Changes to a nanobody against a Tat pathway signal sequence protein, mutant by mutant

The target is a Tat pathway signal sequence protein from leotiomyceta, possibly only one domain of it: MVSNDTRFTGHPGPEWEQSIRELMEGTLIRISEDELKRSGSDSIPLKDGGYAAGLGVAHSLHCVKNIKQFLYHEHFYPDVDPMGEKFDYLRSHADHCLDFLRQGSMCHLDYSLYTVYWGERRKDIPTHHVPKVQKCVNWDKLHRWMVERAANTDMLVGP
The starting nanobody, with residues numbered sequentially along the chain: QVQLQESGGGLVQPGGSLRLSCAASGSISGAIIVGWYRQAPGKQREQVATINNNGRAYYADSVKGRFTISRDNAKNTVYLQMNSLKPEDTAVYYCNALGEGWFGPLEDSWGQGTQVTVSS

Predicted starting complex, target first:
């Protein structure tokens, strides 16, 4: 999507809070023993059966949320001293989130070309052509799958 | 999922001392930064002191030299020793713990607060 999605842009308010909460649903999911076996890994069992897991996109979305929260730190952390260690930690965490997203962008390369033309009003400043075709996953379908399997940390067995 | 409970508040004369405790119901050893905040009537809540998991402490200028924060991971407890108390220190004091969640999000936990009153 090339235009601003007002649910996720601008100063954070109740709409942003609701939208981000909904987006974060299903970041922890239940998987079956068969799914775990196919992953080639181990995981923590859940109280009502199955095992804990998460899709890689869940980490990326948490990073987006954390970066937004730091951009608006005066709103989210008004009582944190900007000269203190907690603020430095919050900044470093957001910076790490940016690097994680940078690495992801370089790993899952978008090969589409941006092309330019000389604009009518700003003839000495190049203007980008709007991309005509972009193929994306069906996020709504994937997200429903994630939400149907959602778990929470209270369900973890152990240590 | 850490639950925090403050204790040790009360009424004290100027120049007196109090020791606040913050007991955690879950493991606090995973908390990256724990700290004390205070809110006086009609004021914004402000950071008083923090301590990281390496034991490095930070203090607001208004309390430096008078307050000491410490952390006992074996007891799941954080302390604030408050000496040379002034009427300006009157506030509700809150404990806070910042840690990482399941997939790396930052999680804050707050206590319910304990009242400290320094009578003028």
């Amino acid at each position: 999507m090339v235009s601003n999605d007002t649910r996720f842009t601008g100063h954070p308010g109740p709409e942003w809070e609701q939208s981000i909460r909904e987006l974060m649903e299903g970041t922890l999911i239940r998987i079956s023993e068969d799914e775990l076996k196919r992953s080639g890994s181990d995981s923590i069992p859940l109280k009502d059966g199955g095992y804990a897991a998460g899709l890689g996109v869940a980490h990326s979305l948490h990073c987006v949320k954390n970066i937004k929260q730091f951009l608006y730190h005066e709103h989210f952390y008004p009582d944190v001293d900007p000269m203190g260690e907690k603020f430095d930690y919050l900044r470093s965490h957001a910076d790490h989130c940016l690097d994680f997203l940078r690495q992801g962008s370089m790993c899952h390369l978008d090969y589409s070309l941006y092309t330019v033309y000389w604009g009518e009003r700003r003839k000495d400043i190049p203007t980008h052509h709007v991309p005509k075709v972009q193929k994306c996953v069906n996020w709504d379908k994937l997200h429903r799958w994630m939400v149907e399997r959602a778990a929470n940390t209270d369900m973890l067995v152990g240590p | 999922q850490v639950q925090l409970q403050e204790s040790g508040g009360g009424l004290v004369q100027p120049g007196g001392s109090l020791r606040l405790s913050c007991a955690a119901s879950g493991s606090i050893s995973g908390a990256i930064i724990v700290g004390w905040y205070r809110q006086a009537p009609g004021k914004q809540r402000e950071q008083v002191a923090t301590i990281n998991n390496n034991g490095r402490a930070y203090y607001a200028d208004s309390v430096k030299g008078r307050f000491t924060i410490s952390r006992d991971n074996a007891k799941n407890t954080v302390y604030l020793q408050m000496n040379s108390l002034k009427p300006e220190d009157t506030a509700v004091y809150y404990c806070n713990a910042l840690g990482e969640g399941w997939f790396g999000p930052l999680e804050d936990s707050w206590g319910q607060g304990t009242q400290v009153t320094v009578s003028s």
Structures and outcomes alike are computed: each outcome is a predicted shift in binding, and nothing here is measured.

The first mutant is I33V, a change in the binder's CDR1. The model gives no reliable placement of the starting nanobody on the target, so what Ile33 touches is unknown. The change is predicted to be harmful, and the start remains the current lead. Val33 has no dependable placement either. The two side chains differ by a single carbon, and the contacts offer no explanation.

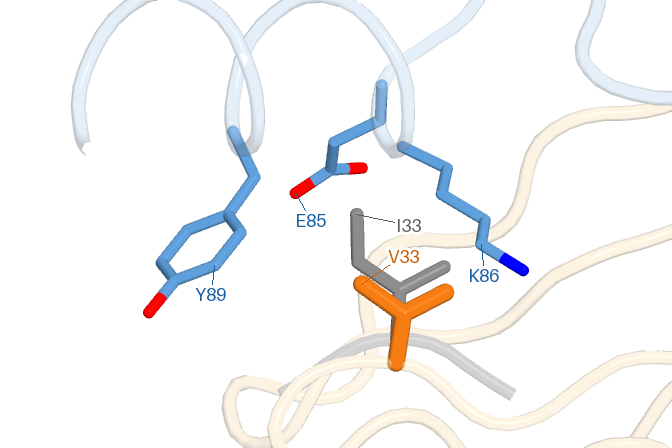
Close-up of I33V, with the old side chain in gray, the new one in orange and the target's Glu85, Lys86 and Tyr89 in blue. Dashes in these pictures mark polar contacts in a single prediction; some don't hold up in repeat predictions, and the text doesn't count them.

Next, N52V/F103W goes into the start. Asn52 is in CDR2 and Phe103 in CDR3, and neither has a trustworthy set of contacts beforehand. Predicted binding is reduced, so neither change is kept. The pose stays unreliable. Valine removes a polar group while tryptophan adds bulk, and this pair can't tell us which matters.

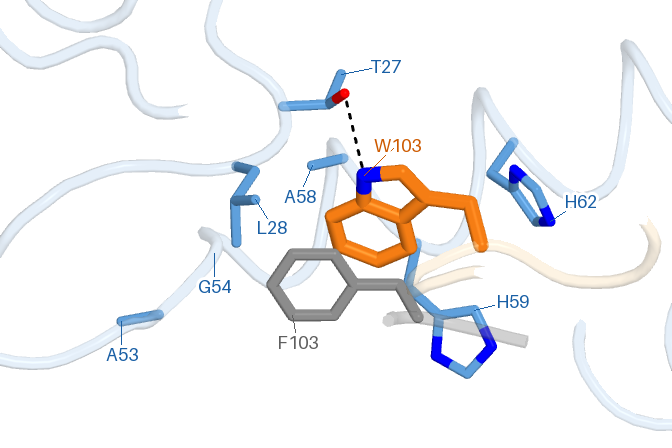
Close-up of F103W near the target's Thr27, Leu28, Ala53, Gly54, Ala58, His59 and His62.

F103A tries the opposite size at the same CDR3 position, again on the start, where the contacts of Phe103 are undefined. The change looks harmless: the mutant scores level with the current lead, which stays as it was. Ala103 makes only slight contact with the target's His59 and His62. Presumably the large aromatic ring was contributing little here.

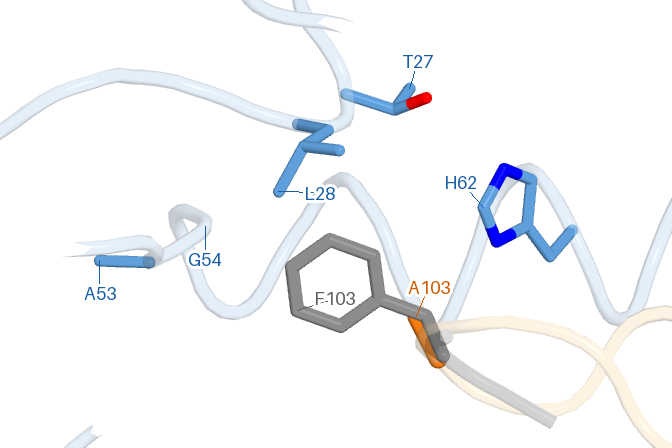
Close-up of F103A near the target's Thr27, Leu28, Ala53, Gly54 and His62.

The mutant L98F/G104R makes two changes in CDR3 of the start, both at residues whose contacts can't be read with confidence. It scores below the current lead, and both are dropped. No reliable new contacts appear. Both replacements are larger, so crowding is a possible reason, but the pair doesn't show which change does the harm.

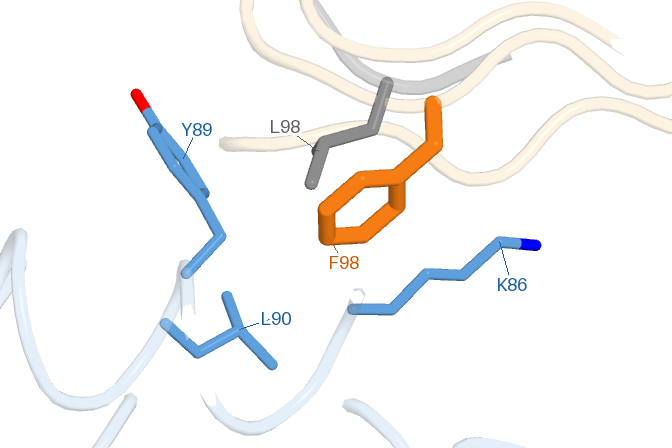
Close-up of L98F near the target's Lys86, Tyr89 and Leu90.

L98V makes the same CDR3 position smaller instead, still on the start and still without a dependable view of what Leu98 touches. A predicted loss again, and the start carries on. Val98 has no clear contacts to report. Valine is one carbon shorter than leucine and may fill the space less well, though that is a guess from size alone.

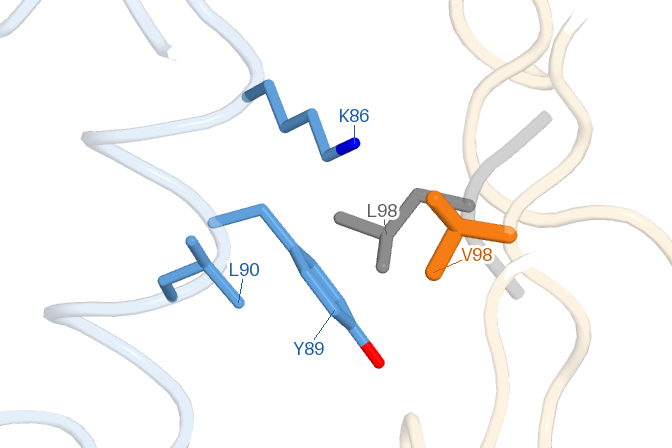
Close-up of L98V near the target's Lys86, Tyr89 and Leu90.

I32A/F103A combines a CDR1 change with the CDR3 alanine already seen. In the start, neither Ile32 nor Phe103 has defined contacts. This time predicted binding is improved, and both changes are carried forward in a new lead. Ala32 now rests against the target's Tyr89, while Ala103 lightly meets His59 and His62. Since F103A alone is neutral, the gain appears only once I32A is added; I32A by itself is untested. A smaller residue may let the aromatic Tyr89 come closer.

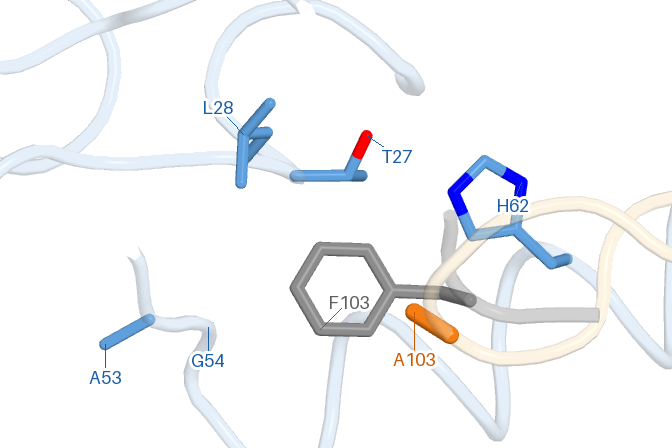
Close-up of F103A in the I32A/F103A mutant, near the target's Thr27, Leu28, Ala53, Gly54 and His62.

I33V/Y58G/L98I is built on that lead, whose contacts can now be read. In CDR1, Ile33 packs against the target's Glu85, Lys86 and Tyr89. In CDR2, Tyr58 hydrogen-bonds to Asp81 and also lies against Met83 and Gly84. In CDR3, Leu98 covers Lys86, Tyr89 and Leu90. The modelled interface improves, and all three changes are kept. Val33 and Ile98 touch the same target residues as before, whereas Gly58 has no lasting contact. The contacts therefore don't explain the gain, and no single change can claim it. I33V was harmful alone in the start, so its effect may depend on its surroundings.

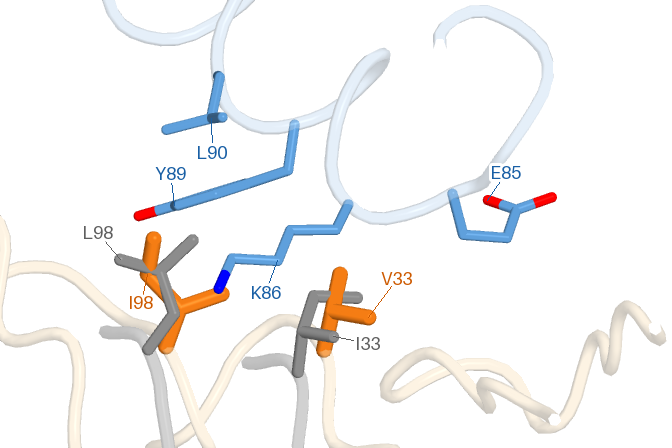
Close-up of L98I and I33V near the target's Glu85, Lys86, Tyr89 and Leu90.

V33L/I98Y/L106N alters three residues facing the same helix of the target. Val33 and Ile98 have the contacts just described, and Leu106, in CDR3, packs on Tyr89 and His93. The predicted loss is large, and the current lead is unchanged. None of the three new residues has a reliable placement. Asparagine is polar where leucine was greasy, and tyrosine is bulkier than isoleucine; either could hurt, but the changes came together.

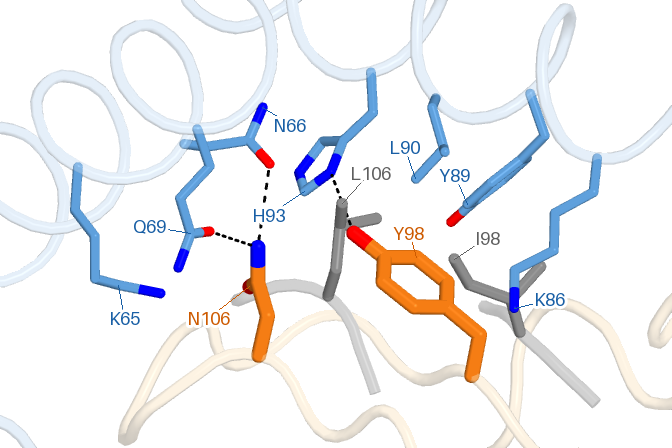
Close-up of I98Y and L106N near the target's Lys65, Asn66, Gln69, Lys86, Tyr89, Leu90 and His93.

R56P is a single CDR2 change. Arg56 packs against the target's Glu85 and forms a salt bridge with it, positive against negative. The mutant is predicted to be strongly harmful and is set aside. Pro56 only grazes Glu85. The lost charge is one candidate reason; proline's rigid ring, which restricts the backbone, is another.

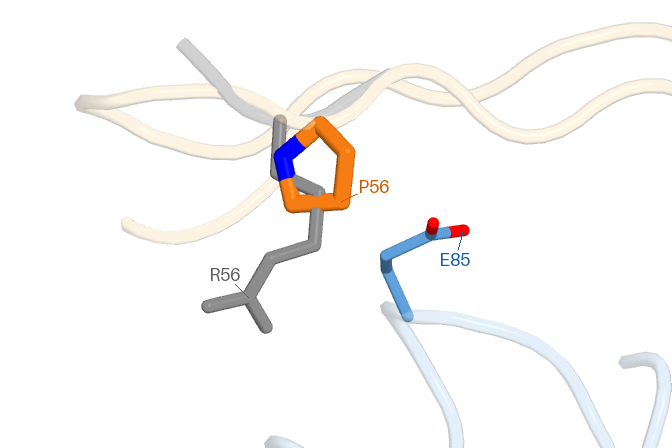
Close-up of R56P beside the target's Glu85.

G104D adds an acid in CDR3, where the backbone of Gly104 hydrogen-bonds to the target's Asn66 and His93. The modelled interface deteriorates, and glycine stays. Asp104 does gain a salt bridge with Lys65 and a hydrogen bond to Asn66. Elsewhere, though, Glu100 loses its backbone bond to Tyr89 and its packing on His93, and Trp102 leaves Ala53. The likely reading is that the new charge pair doesn't make up for the contacts lost around it.

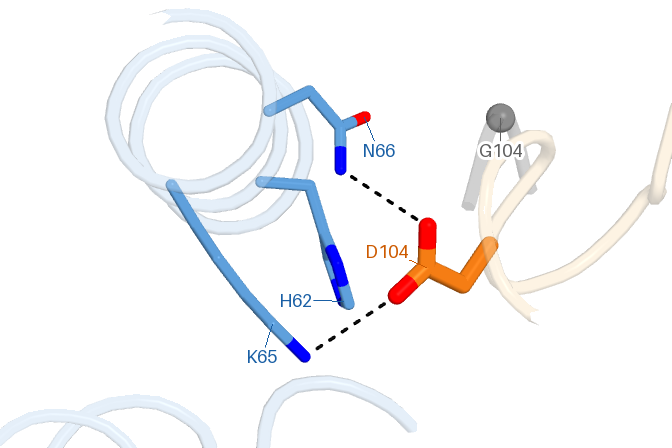
Close-up of G104D with the old binder laid onto the new pose, near the target's His62, Lys65 and Asn66.

A103D/G104I changes two neighbours in CDR3. Ala103 has slight contact with the target's His59 and His62, and Gly104 has its backbone bonds to Asn66 and His93. Predicted binding is reduced by a wide margin, so the current lead stands. Neither new residue can be placed with confidence. Isoleucine is much bulkier than glycine and may not fit, but the share owed to Asp103 can't be separated.

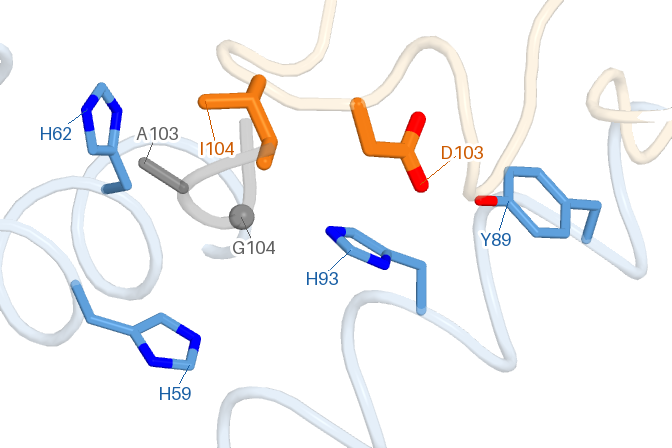
Close-up of G104I and A103D, with the mutant laid onto the earlier design's pose, near the target's His59, His62, Tyr89 and His93.

I98W/G99M enlarges two adjacent CDR3 residues. Ile98 packs on the target's Lys86, Tyr89 and Leu90, and Gly99 just meets Tyr89. This mutant scores far below the current lead and is not kept. The contacts of both new residues are undefined. Too much volume against the helix is a plausible cause, without saying which residue is to blame.

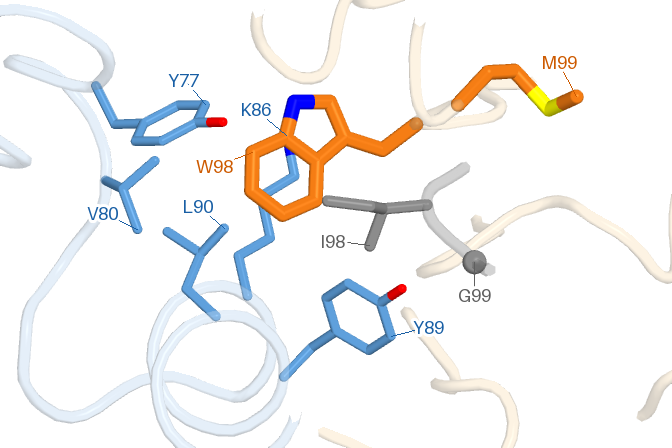
Close-up of I98W and G99M near the target's Tyr77, Val80, Lys86, Tyr89 and Leu90.

P105A is another single CDR3 change; Pro105 packs on the target's His62. It is predicted to be helpful, and Ala105 joins the lead. Ala105 still packs on His62, so the visible differences lie next door. The side chain of Trp102 hydrogen-bonds to the backbone of Thr27, its backbone bonds to His62, and Ala103 now packs on Ala58. Alanine is less rigid than proline, which may let the loop settle better.

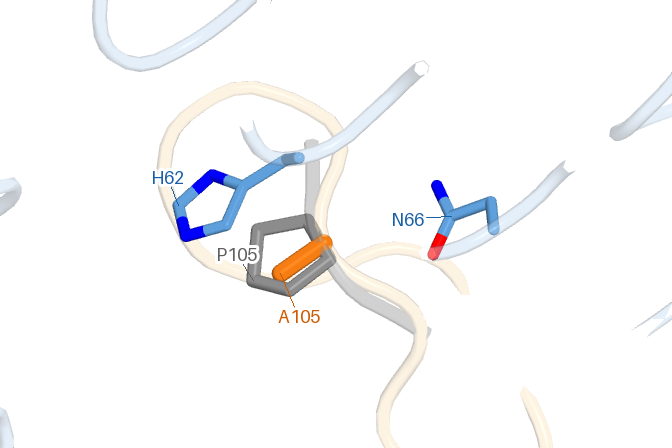
Close-up of P105A near the target's His62 and Asn66.

R56Y returns to CDR2, where Arg56 still has its salt bridge and packing with the target's Glu85. Predicted binding is unchanged, and arginine is retained. Tyr56 has only a light touch on Glu85. Tyrosine gives up the salt bridge just as proline did, yet without the penalty, so proline's rigidity looks the likelier problem in R56P than the missing charge.

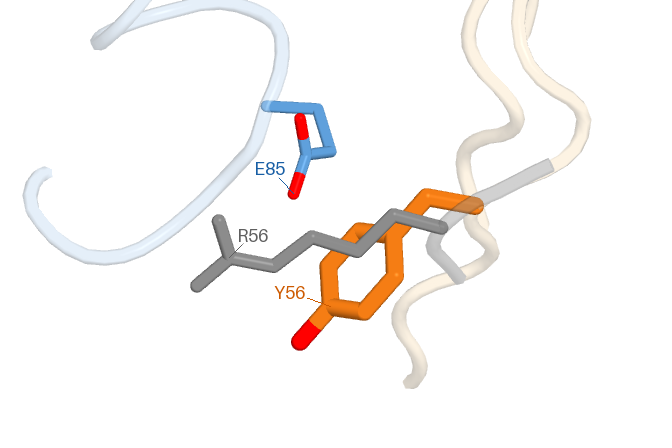
Close-up of R56Y beside the target's Glu85.

G99R/E100Q alters two CDR3 neighbours that both face the target's Tyr89: Gly99 lightly, Glu100 through a backbone hydrogen bond. The pair is predicted to be harmless but no improvement, and the current lead keeps its original residues. Arg99 still meets Tyr89 lightly. Gln100 keeps the backbone bond, which doesn't rely on the side chain's charge, and adds packing on His93.

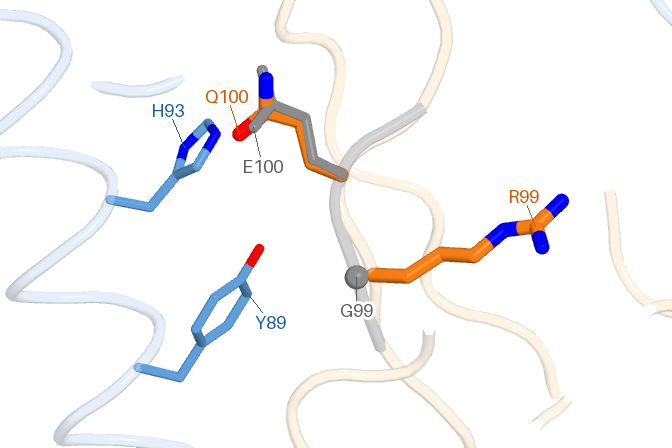
Close-up of E100Q and G99R near the target's Tyr89 and His93.

T50I puts a greasier residue in CDR2, where Thr50 has only marginal contact with the target's Glu85. The result is a predicted loss, and threonine stays. Ile50 actually packs on Gly84 and Glu85, while the binder's Gln47 loses its packing on Asp81. A greasy side chain beside a charged glutamate is probably a poor match, even with more contact.

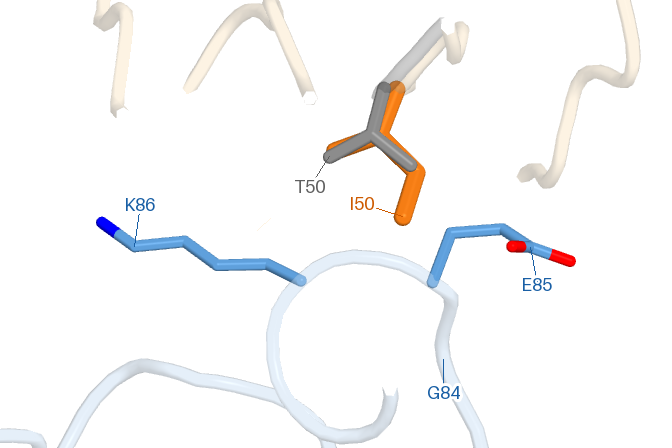
Close-up of T50I near the target's Gly84, Glu85 and Lys86.

A105Y tests a large aromatic residue at the CDR3 position where Ala105 packs on the target's His62. The mutant scores below the current lead, and alanine stays. Tyr105 also packs on His62, but Trp102 loses its backbone bond to His62 and Ala103 loses its packing on Ala58. The extra bulk may disturb the neighbouring loop.

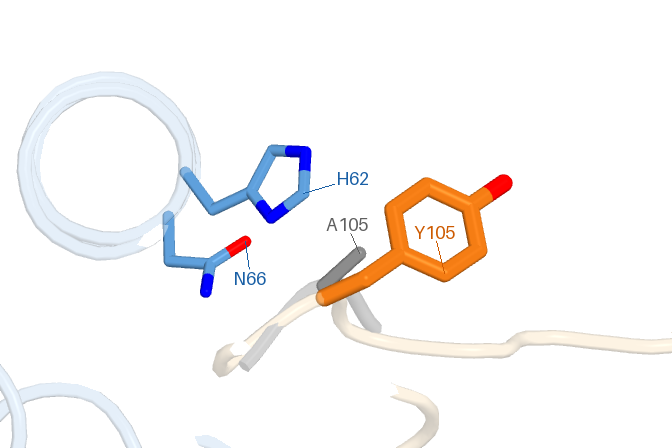
Close-up of A105Y near the target's His62 and Asn66.

The best design overall is therefore the start plus I32A, I33V, Y58G, L98I, F103A and P105A, predicted to be far better than the start, with moderate confidence in its interface: QVQLQESGGGLVQPGGSLRLSCAASGSISGAAVVGWYRQAPGKQREQVATINNNGRAGYADSVKGRFTISRDNAKNTVYLQMNSLKPEDTAVYYCNAIGEGWAGALEDSWGQGTQVTVSS

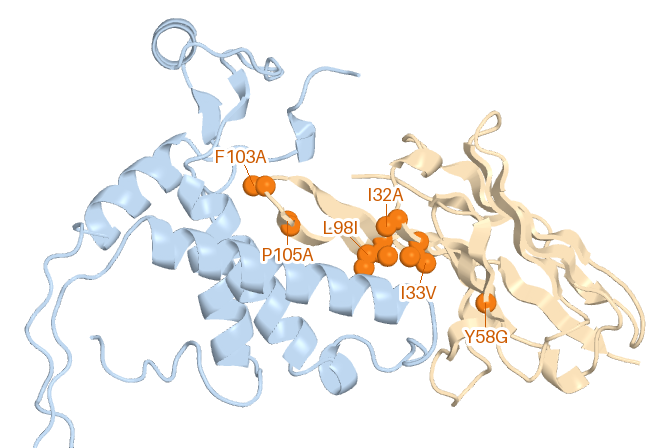
The whole final complex, with the target in pale blue, the binder in pale orange and the changed side chains as orange spheres.

What this target wants, as far as the predictions favor anything, is a compact greasy patch against the helix carrying Glu85, Lys86, Tyr89 and Leu90. Ala32, Val33, Ile98 and Leu106 supply it. At 98, isoleucine belongs to a winning trio, valine hurt in the start, and phenylalanine, tyrosine and tryptophan appear only in losing combinations. Around the patch sit polar partners: Asn52 and Arg56 for Glu85, Asn96 and Asp108 for Lys86, and Arg45 for Asp79. Of these, only 52 and 56 were varied; 56 tolerates tyrosine but not proline.

In CDR3, the predictions favor keeping Trp102 (never varied) by Thr27, Leu28 and Ala53, with small residues after it: alanine at 103, glycine at 104, and alanine rather than proline or tyrosine at 105. Avoid aspartate at 104, be wary of bulk there, and avoid isoleucine at 50. Where changes were tested only together, treat the lesson as tentative.